# A nanobody against the helical face of PilZ

The surface this nanobody covers on PilZ, a bacterial pilus assembly protein, consists of one side of a long helix near the C-terminus and the neighboring strand and loop residues. It mixes hydrophobic side chains with polar and acidic ones.

Target sequence: MLQTLLSSLRVDASNDRQETKRRYPRRYVDRCVAVVHGRTFPVENWSLGGLLLQADDRLFGNEQDLGITIKFKLRNNILDINHSATVVRKSNGKVALRLEPLSQTTGHQFQQVIDDSVAEEFAVSQA

Starting binder: DVQLQASGGGSVQAGGSLRLSCVASQNISSIMAMGWYRQVPGSQRERVALILGDYISYAGSVEGRFTISRDNAKNSIYLQMNNLKPEDSAVYYCRAFNGRNYWGQGTQVTVSS

Here is the predicted structure of the unmutated complex.
Amino acid sequence: MLQTLLSSLRVDASNDRQETKRRYPRRYVDRCVAVVHGRTFPVENWSLGGLLLQADDRLFGNEQDLGITIKFKLRNNILDINHSATVVRKSNGKVALRLEPLSQTTGHQFQQVIDDSVAEEFAVSQA
Amino acid sequence: DVQLQASGGGSVQAGGSLRLSCVASQNISSIMAMGWYRQVPGSQRERVALILGDYISYAGSVEGRFTISRDNAKNSIYLQMNNLKPEDSAVYYCRAFNGRNYWGQGTQVTVSS
Repeated sequence: MLQTLLSSLRVDASNDRQETKRRYPRRYVDRCVAVVHGRTFPVENWSLGGLLLQADDRLFGNEQDLGITIKFKLRNNILDINHSATVVRKSNGKVALRLEPLSQTTGHQFQQVIDDSVAEEFAVSQA
Repeated sequence: DVQLQASGGGSVQAGGSLRLSCVASQNISSIMAMGWYRQVPGSQRERVALILGDYISYAGSVEGRFTISRDNAKNSIYLQMNNLKPEDSAVYYCRAFNGRNYWGQGTQVTVSS
């Protein structure tokens, strides 16, 4: 699921369209990162149930409860979603987090991420 | 990849009802979000209804008239559309989001006065 989001960045269909001359926003825009205790970690994949972070697993304890901020780069802004998570697995430079159930507020925020994905598809299809 | 088959569109008189169905190719309990969108030519697909975990959202123009539901045993979502208006005429698409967008083929809904 979250790997699918990150894998879509490979752009297999476009080969190297973002080559040397490319000052493409992709390099300034990770689709999603997580901030934990002031430190930023790439998110390898995400779902409503969890995140997979690229992180030194020695920074986290199993069953550790965390406050996190998930930052999504949307078409027109960066959306910060503050949420709670628990470390459920760590191995080989990756840390898996389980997210608490969505609140009314975070449900609406994730809906905005989902809606932005549709707007982006439409914009690309018009180009 | 998620494949989606939407059905149930058709023509009705204003005030009538229709029920759209969408069957997914994989277990929908593992799909992050599913919903119904509609589109008129030249416009972006607009959200009609969305299930995101336990969170459900409707467009304001359909709230109170349309109901989205989920049946995990049948791998399906549904859209019950009541009190239909000519403004509801559009192609309706089922969507699944699981890191990428997956769309069913559209089903035409036409509401005549």

Nothing here is measured in a lab: a prediction model computes every structure and every outcome. Numbering runs sequentially along each chain and follows no antibody scheme.

At the start, binder M32 in CDR1 lies against target W46, S47 and L48. CDR2 covers the early turns of the helix, while CDR3 and several framework residues follow it toward target F122. Each mutant is built on the best design so far, called the incumbent, and compared with it. Substitutions always refer to the binder.

## CDR3 and the acidic end of the helix

The first mutant is N101K, replacing a CDR3 asparagine that hydrogen bonds to target S117 and E121. Once the lysine is introduced, the predicted interaction strengthens, and N101K joins the incumbent.

The lysine rests against E121 without either hydrogen bond, and the binder repositions. Binder R95 trades its contacts with target I114 and V118 for a salt bridge to E121, while binder F97 reaches V118. The gain may come from this rearrangement and the added positive charge near a glutamate.

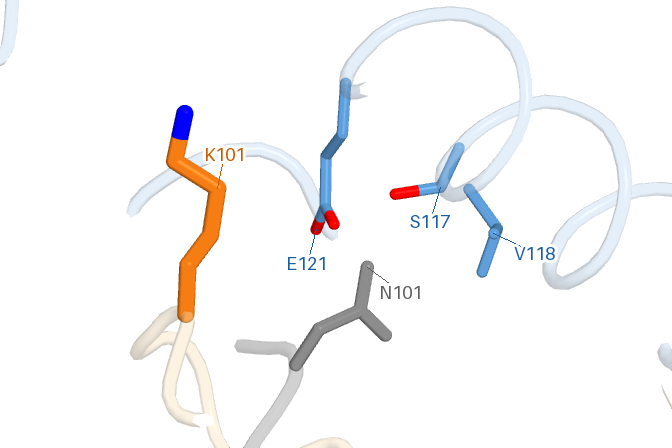
N101K beside target S117, V118 and E121, with the old side chain gray, the new one orange and target residues blue. In every panel, a dashed line is a polar contact in that particular model; the text follows the consensus of the predictions, so the two can differ.

N98K puts a lysine at another CDR3 position, where the asparagine only grazes target Y28. In the model it seems to hurt binding badly, and it is dropped. The binder moves and the lysine finds no lasting partner. Repulsion from the target's nearby arginine-rich loop is possible, but the contacts do not explain so large a loss.

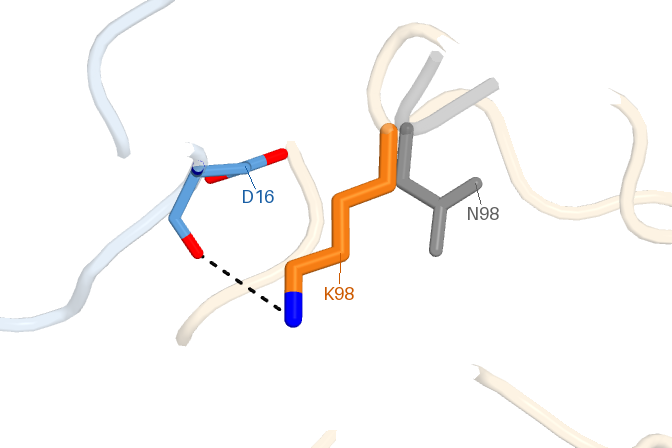
N98K near target D16, with the old binder laid onto the new pose.

## CDR2 and the early turns of the helix

L50M, L52D and Y55I change CDR2 together. Binder L50 touches target Q111 and I114, L52 touches L48, F110 and Q111, and Y55 lies across Q104, G107 and H108. The predicted effect on binding is strongly unfavorable, so the incumbent stays.

The model cannot place this mutant with confidence. Aspartate at 52 is a natural suspect, since burying a charge against leucine and phenylalanine is costly, but the three substitutions cannot be separated.

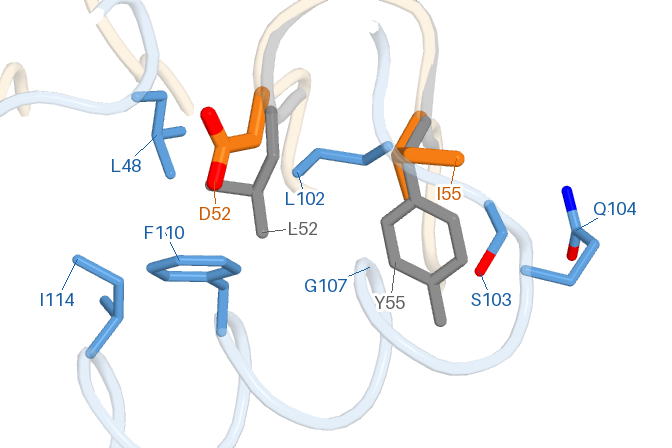
L52D and Y55I laid onto the earlier design's pose, near target L48, L102, G107, F110 and I114.

Y55P alone replaces the ring that covers target Q104, G107 and H108. It makes predicted binding weaker and is not kept. Proline touches target L102 and G107 but leaves Q104 and H108, and binder L52 loses target F110. Its constrained backbone may disturb how the neighboring part of CDR2 sits.

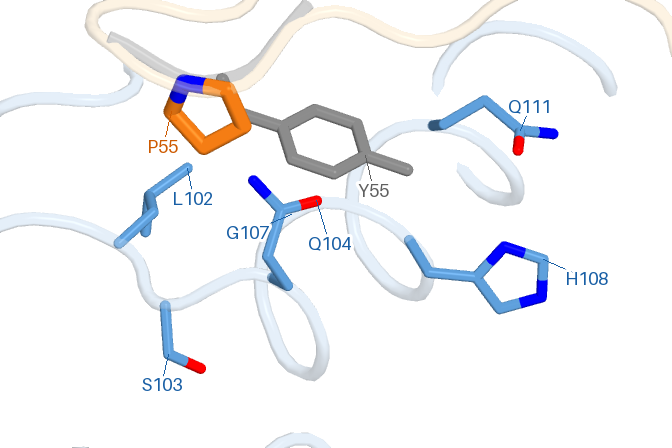
Y55P among target L102, Q104, G107 and H108.

L52I swaps in an isomer for the leucine that contacts target L48, F110 and Q111. With this substitution the modelled interaction strengthens, and the incumbent now carries N101K and L52I.

As the binder resettles, isoleucine touches target L102, F110, Q111 and I114, and binder M32 moves from target L48 to F110. Size and hydrophobicity are essentially unchanged, so branching closer to the backbone probably fits this hydrophobic patch better.

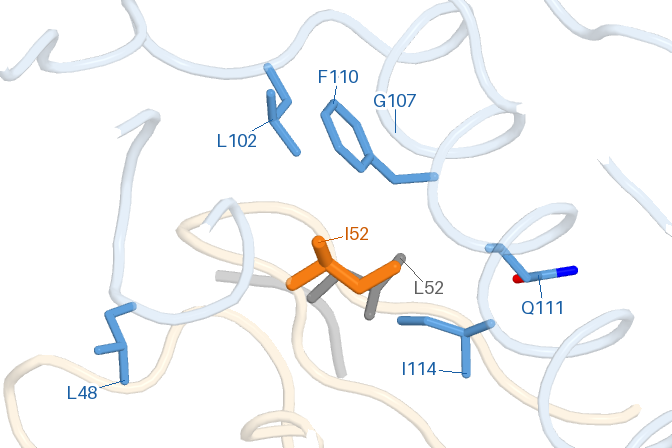
L52I among target L48, L102, F110, Q111 and I114.

## Across the three binding loops

S30F places a large ring in CDR1, where the serine makes a backbone-to-backbone hydrogen bond with target G49. It appears to hurt predicted binding and is set aside.

The backbone bond moves to target L48, which the ring also touches. Far away, binder W103 replaces binder Q44 against target F122. Accommodating the ring may strain the wider fit, though the contacts show no clear cause.

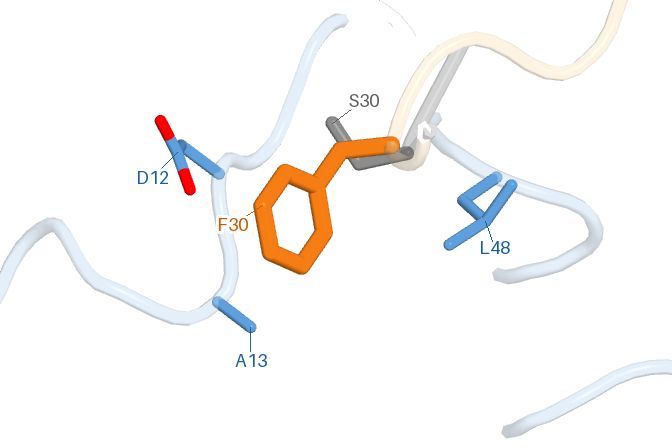
S30F near target D12, A13 and L48, with the old binder laid onto the new pose.

Y55F removes only the hydroxyl from the tyrosine lying over target Q104, G107 and H108. The computed effect is unfavorable, and tyrosine stays. Phenylalanine keeps these partners and adds target L102 as the binder shifts. The contacts do not account for the loss, and the tyrosine shows no hydrogen bond to the target that would explain it.

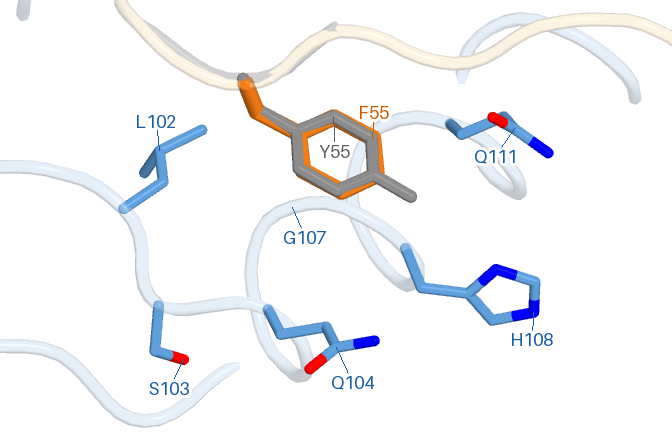
Y55F near target L102, Q104, G107 and H108, with the old binder laid onto the new pose.

The next mutant combines L50A, R95P and G99F. Binder L50 contacts target Q111 and I114, R95 forms the salt bridge with E121, and G99 brushes S47. Together they make predicted binding much weaker, and none is retained.

The binder moves, leaving alanine only just in reach of target Q111, proline without a stable contact, and phenylalanine skimming target A13. Losing both hydrophobic contact and a charge pair is a plausible cause, and proline may also distort the base of CDR3. Their individual shares are unknown.

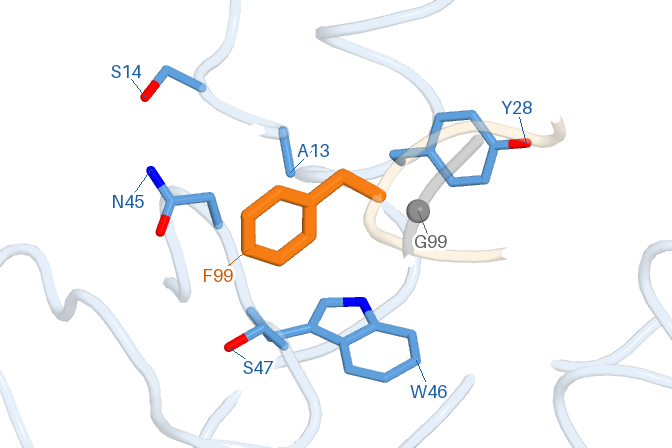
G99F near target A13, Y28, W46 and S47.

N98S, G99E and K101N rework CDR3, the last restoring the original asparagine. Beforehand, binder N98 and G99 lightly touch target S47, and K101 rests on E121. Once all three are introduced, the predicted interaction strengthens. The incumbent now differs from the start by L52I, N98S and G99E.

In the adjusted pose, binder S98 makes a backbone hydrogen bond to target R27, N101 bonds to both R27 and E121, and E99 skirts P25, R26 and R27. Binder M32 leaves target F110 and gains Y24, R27 and S47. Engaging the basic loop probably helps, as may the more negative charge of CDR3, but no single substitution can take the credit.

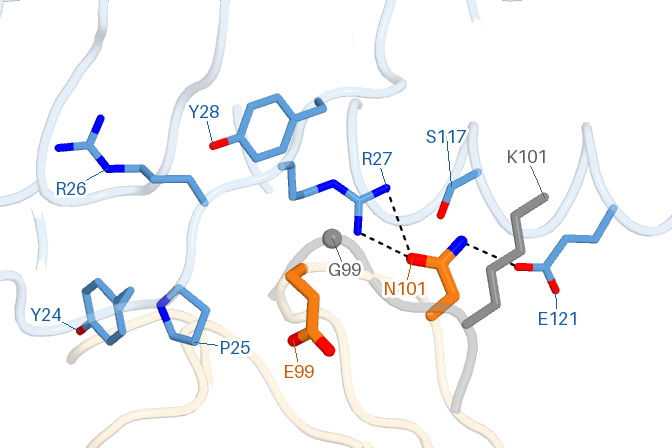
K101N and G99E near target P25, R26, R27, S117 and E121.

## The rim and center of the interface

S29T adds a methyl group to a CDR1 serine that has a backbone hydrogen bond to target R23. It seems binding-neutral in the prediction, so serine is kept. Threonine only brushes target R23 and Y24, which suggests that the lost bond contributes little.

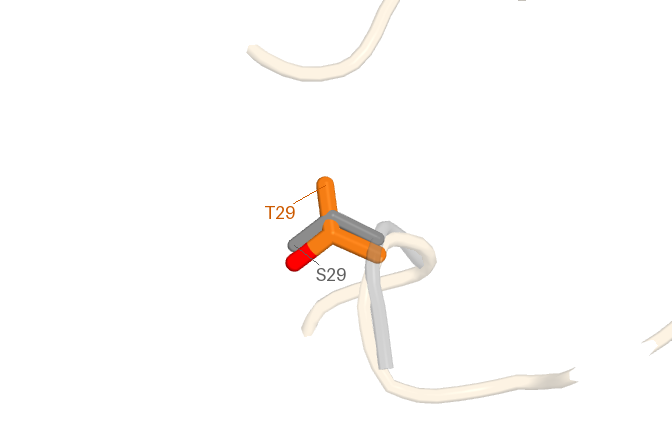
S29T, with no target residue close enough to be drawn.

S57N alters a CDR2 serine that touches and hydrogen bonds to target Q111. Its predicted effect is about nil, and the incumbent stands. Asparagine stays against Q111 without the hydrogen bond, so that bond too appears dispensable.

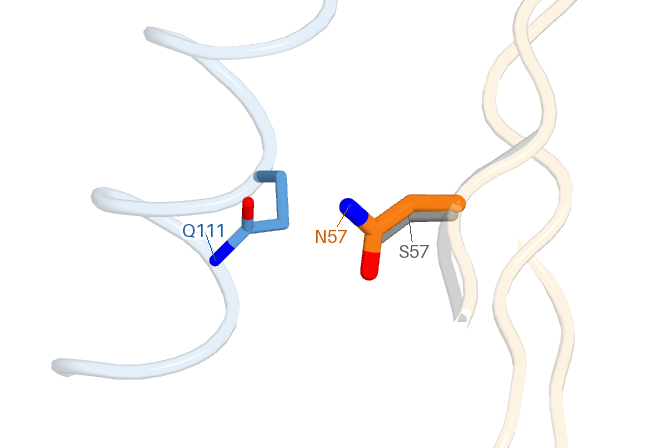
S57N beside target Q111.

I52L, Y55W and E99G come together. Binder I52 contacts target L48, L102, F110, Q111 and I114, Y55 covers Q104, G107 and H108, and E99 borders the basic loop. The combination makes modelled binding far weaker and is discarded.

Leucine loses target Q111, tryptophan exchanges Q104 for Q111, and glycine holds no contact. Binder M32 also lets go of target Y24 and R27, and binder L50 of I114. Both the hydrophobic patch and the loop contact seem to loosen. This fits the earlier preference for isoleucine without isolating it.

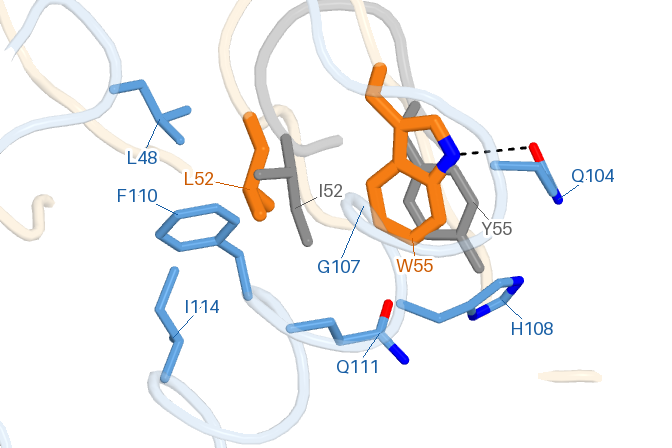
I52L and Y55W near target L48, G107, H108, F110, Q111 and I114.

Y55W by itself enlarges the ring over target Q104, G107 and H108. The predicted interaction persists essentially unaltered, and tyrosine remains. Tryptophan hydrogen bonds to Q104 and lies on G107 and H108, perhaps offsetting the contacts lost between binder I52 and target F110 and between binder S57 and target Q111. The preceding mutant's large loss therefore seems to require at least one of its other substitutions.

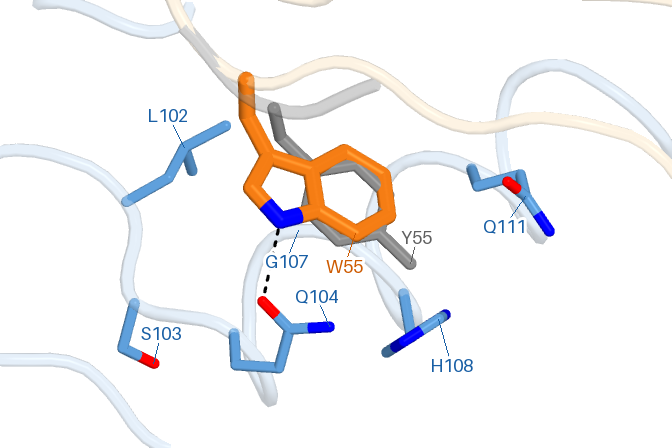
Y55W beside target Q104, G107 and H108.

Y55S, S57R and F97W span two loops. Binder Y55 covers target Q104, G107 and H108, S57 bonds to Q111, and F97 sits against R27, W46 and I114. In the model the set seems to hurt binding severely, and it is not adopted.

Serine at 55 has no persistent contact, while arginine reaches target H108 and Q111 and hydrogen bonds to the histidine. Tryptophan keeps the partners of F97, but binder M32 loses target W46. Too little side chain at 55 or crowding at 97 could each contribute.

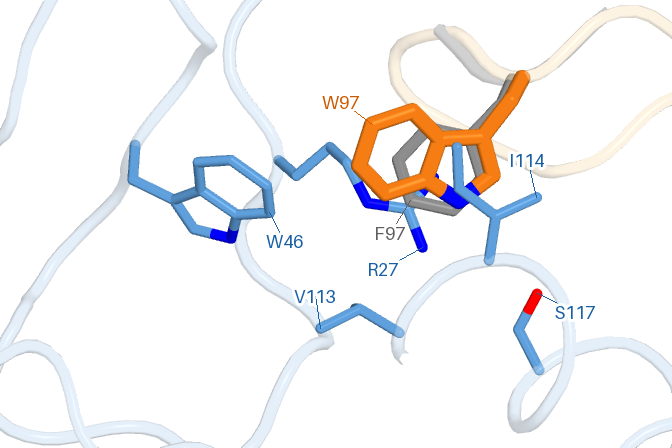
F97W among target R27, W46, I114 and S117.

L50P, F97L and N101Y replace a leucine on target I114, the ring against R27, W46 and I114, and the asparagine bonded to R27 and E121. The computed effect is strongly unfavorable, leaving the incumbent in place.

Proline touches target Q111 instead of I114, and leucine no longer reaches W46. Tyrosine lies against R27 and S117 with neither hydrogen bond. Binder I52 also loses target L102 and Q111. The damage is probably spread over several sites.

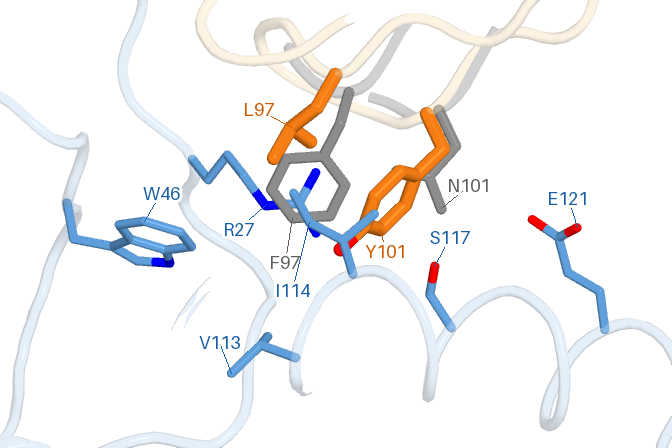
N101Y and F97L near target R27, W46, I114, S117 and E121.

S30T changes a serine that now just grazes target R23, Y24 and P25. It makes predicted binding no different and is not carried forward. Threonine keeps the same light contacts, suggesting room for a methyl group at this edge.

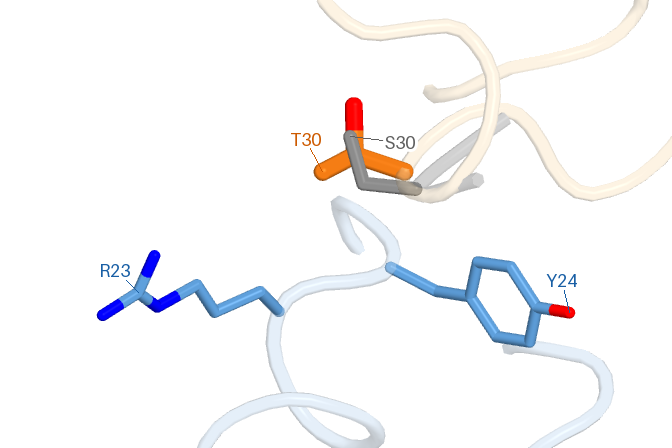
S30T beside target R23 and Y24.

Y55L puts an aliphatic side chain in place of the ring over target Q104, G107 and H108. Once it is introduced, the modelled interaction stays about level, so the incumbent holds.

Leucine contacts target L102 instead, and binder I52 loses L102 and F110. Binder S57 slips from target Q111, while framework Y37 gains a hydrogen bond to target D115. Neither a ring nor a hydroxyl appears essential here, which leaves the phenylalanine result, obtained with a different CDR3, unexplained.

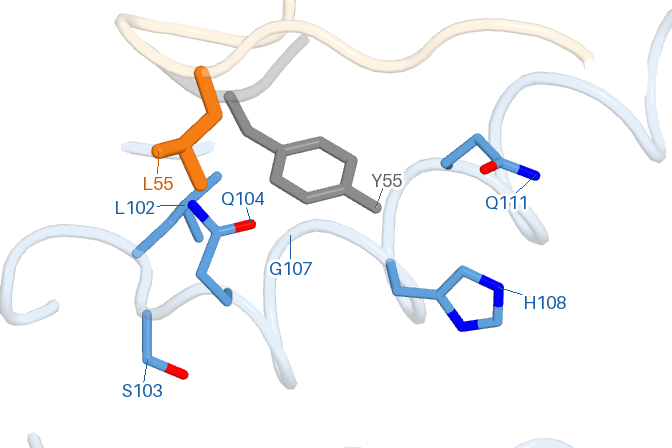
Y55L near target L102, Q104, G107 and H108.

E99S removes the negative charge bordering target P25, R26 and R27. It appears neutral for predicted binding, and glutamate is kept. Serine skims the same residues, though binder S57 eases away from target Q111. The charge at 99 is thus unlikely to be what sustains the gain from reworking CDR3.

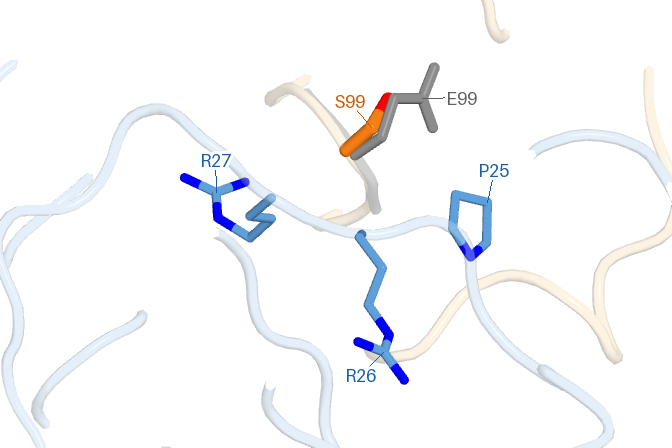
E99S beside target P25, R26 and R27.

## What PilZ wants from a binder

The best design carries L52I, N98S and G99E. It is predicted to bind far better than the starting nanobody, and its interface is modelled with confidence.

Final binder: DVQLQASGGGSVQAGGSLRLSCVASQNISSIMAMGWYRQVPGSQRERVALIIGDYISYAGSVEGRFTISRDNAKNSIYLQMNNLKPEDSAVYYCRAFSERNYWGQGTQVTVSS

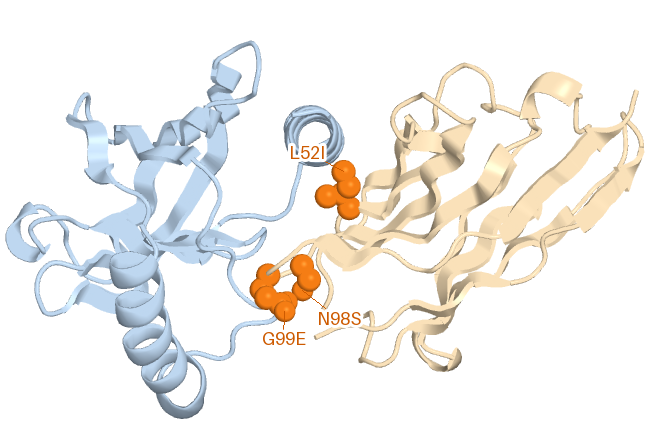
The whole final complex, with the target pale blue, the binder pale orange and side chains that differ from the start as orange spheres.

The predictions favor hydrophobic cover of target L48, L102, F110 and I114, with isoleucine preferred over leucine at binder 52. Binder L50, F97 and M32 extend that cover across I114 and W46. Keeping them is prudent, although 50 and 97 change only in combinations and 32 is untested.

Next to this patch, the favored CDR3 uses small polar residues: S98 engages target R27, and N101 bridges R27 and E121. Lysine at 101 helps with the original CDR3, so that preference may depend on the loop. Along the helix, binder R95 pairs with target E121 and binder R47 with target D115. Framework Y37 and W103 cover target V118, and framework Q44 meets target F122, though these framework residues are never varied.

The rim is more tolerant in the predictions, accepting threonine at binder 29 or 30, asparagine at 57, serine at 99, and tryptophan or leucine at 55, all without gain. The models disfavor lysine at 98, phenylalanine at 30, and proline or phenylalanine at 55. On the weaker evidence of combined substitutions, they also argue against a charge at 52 and proline at 50 or 95.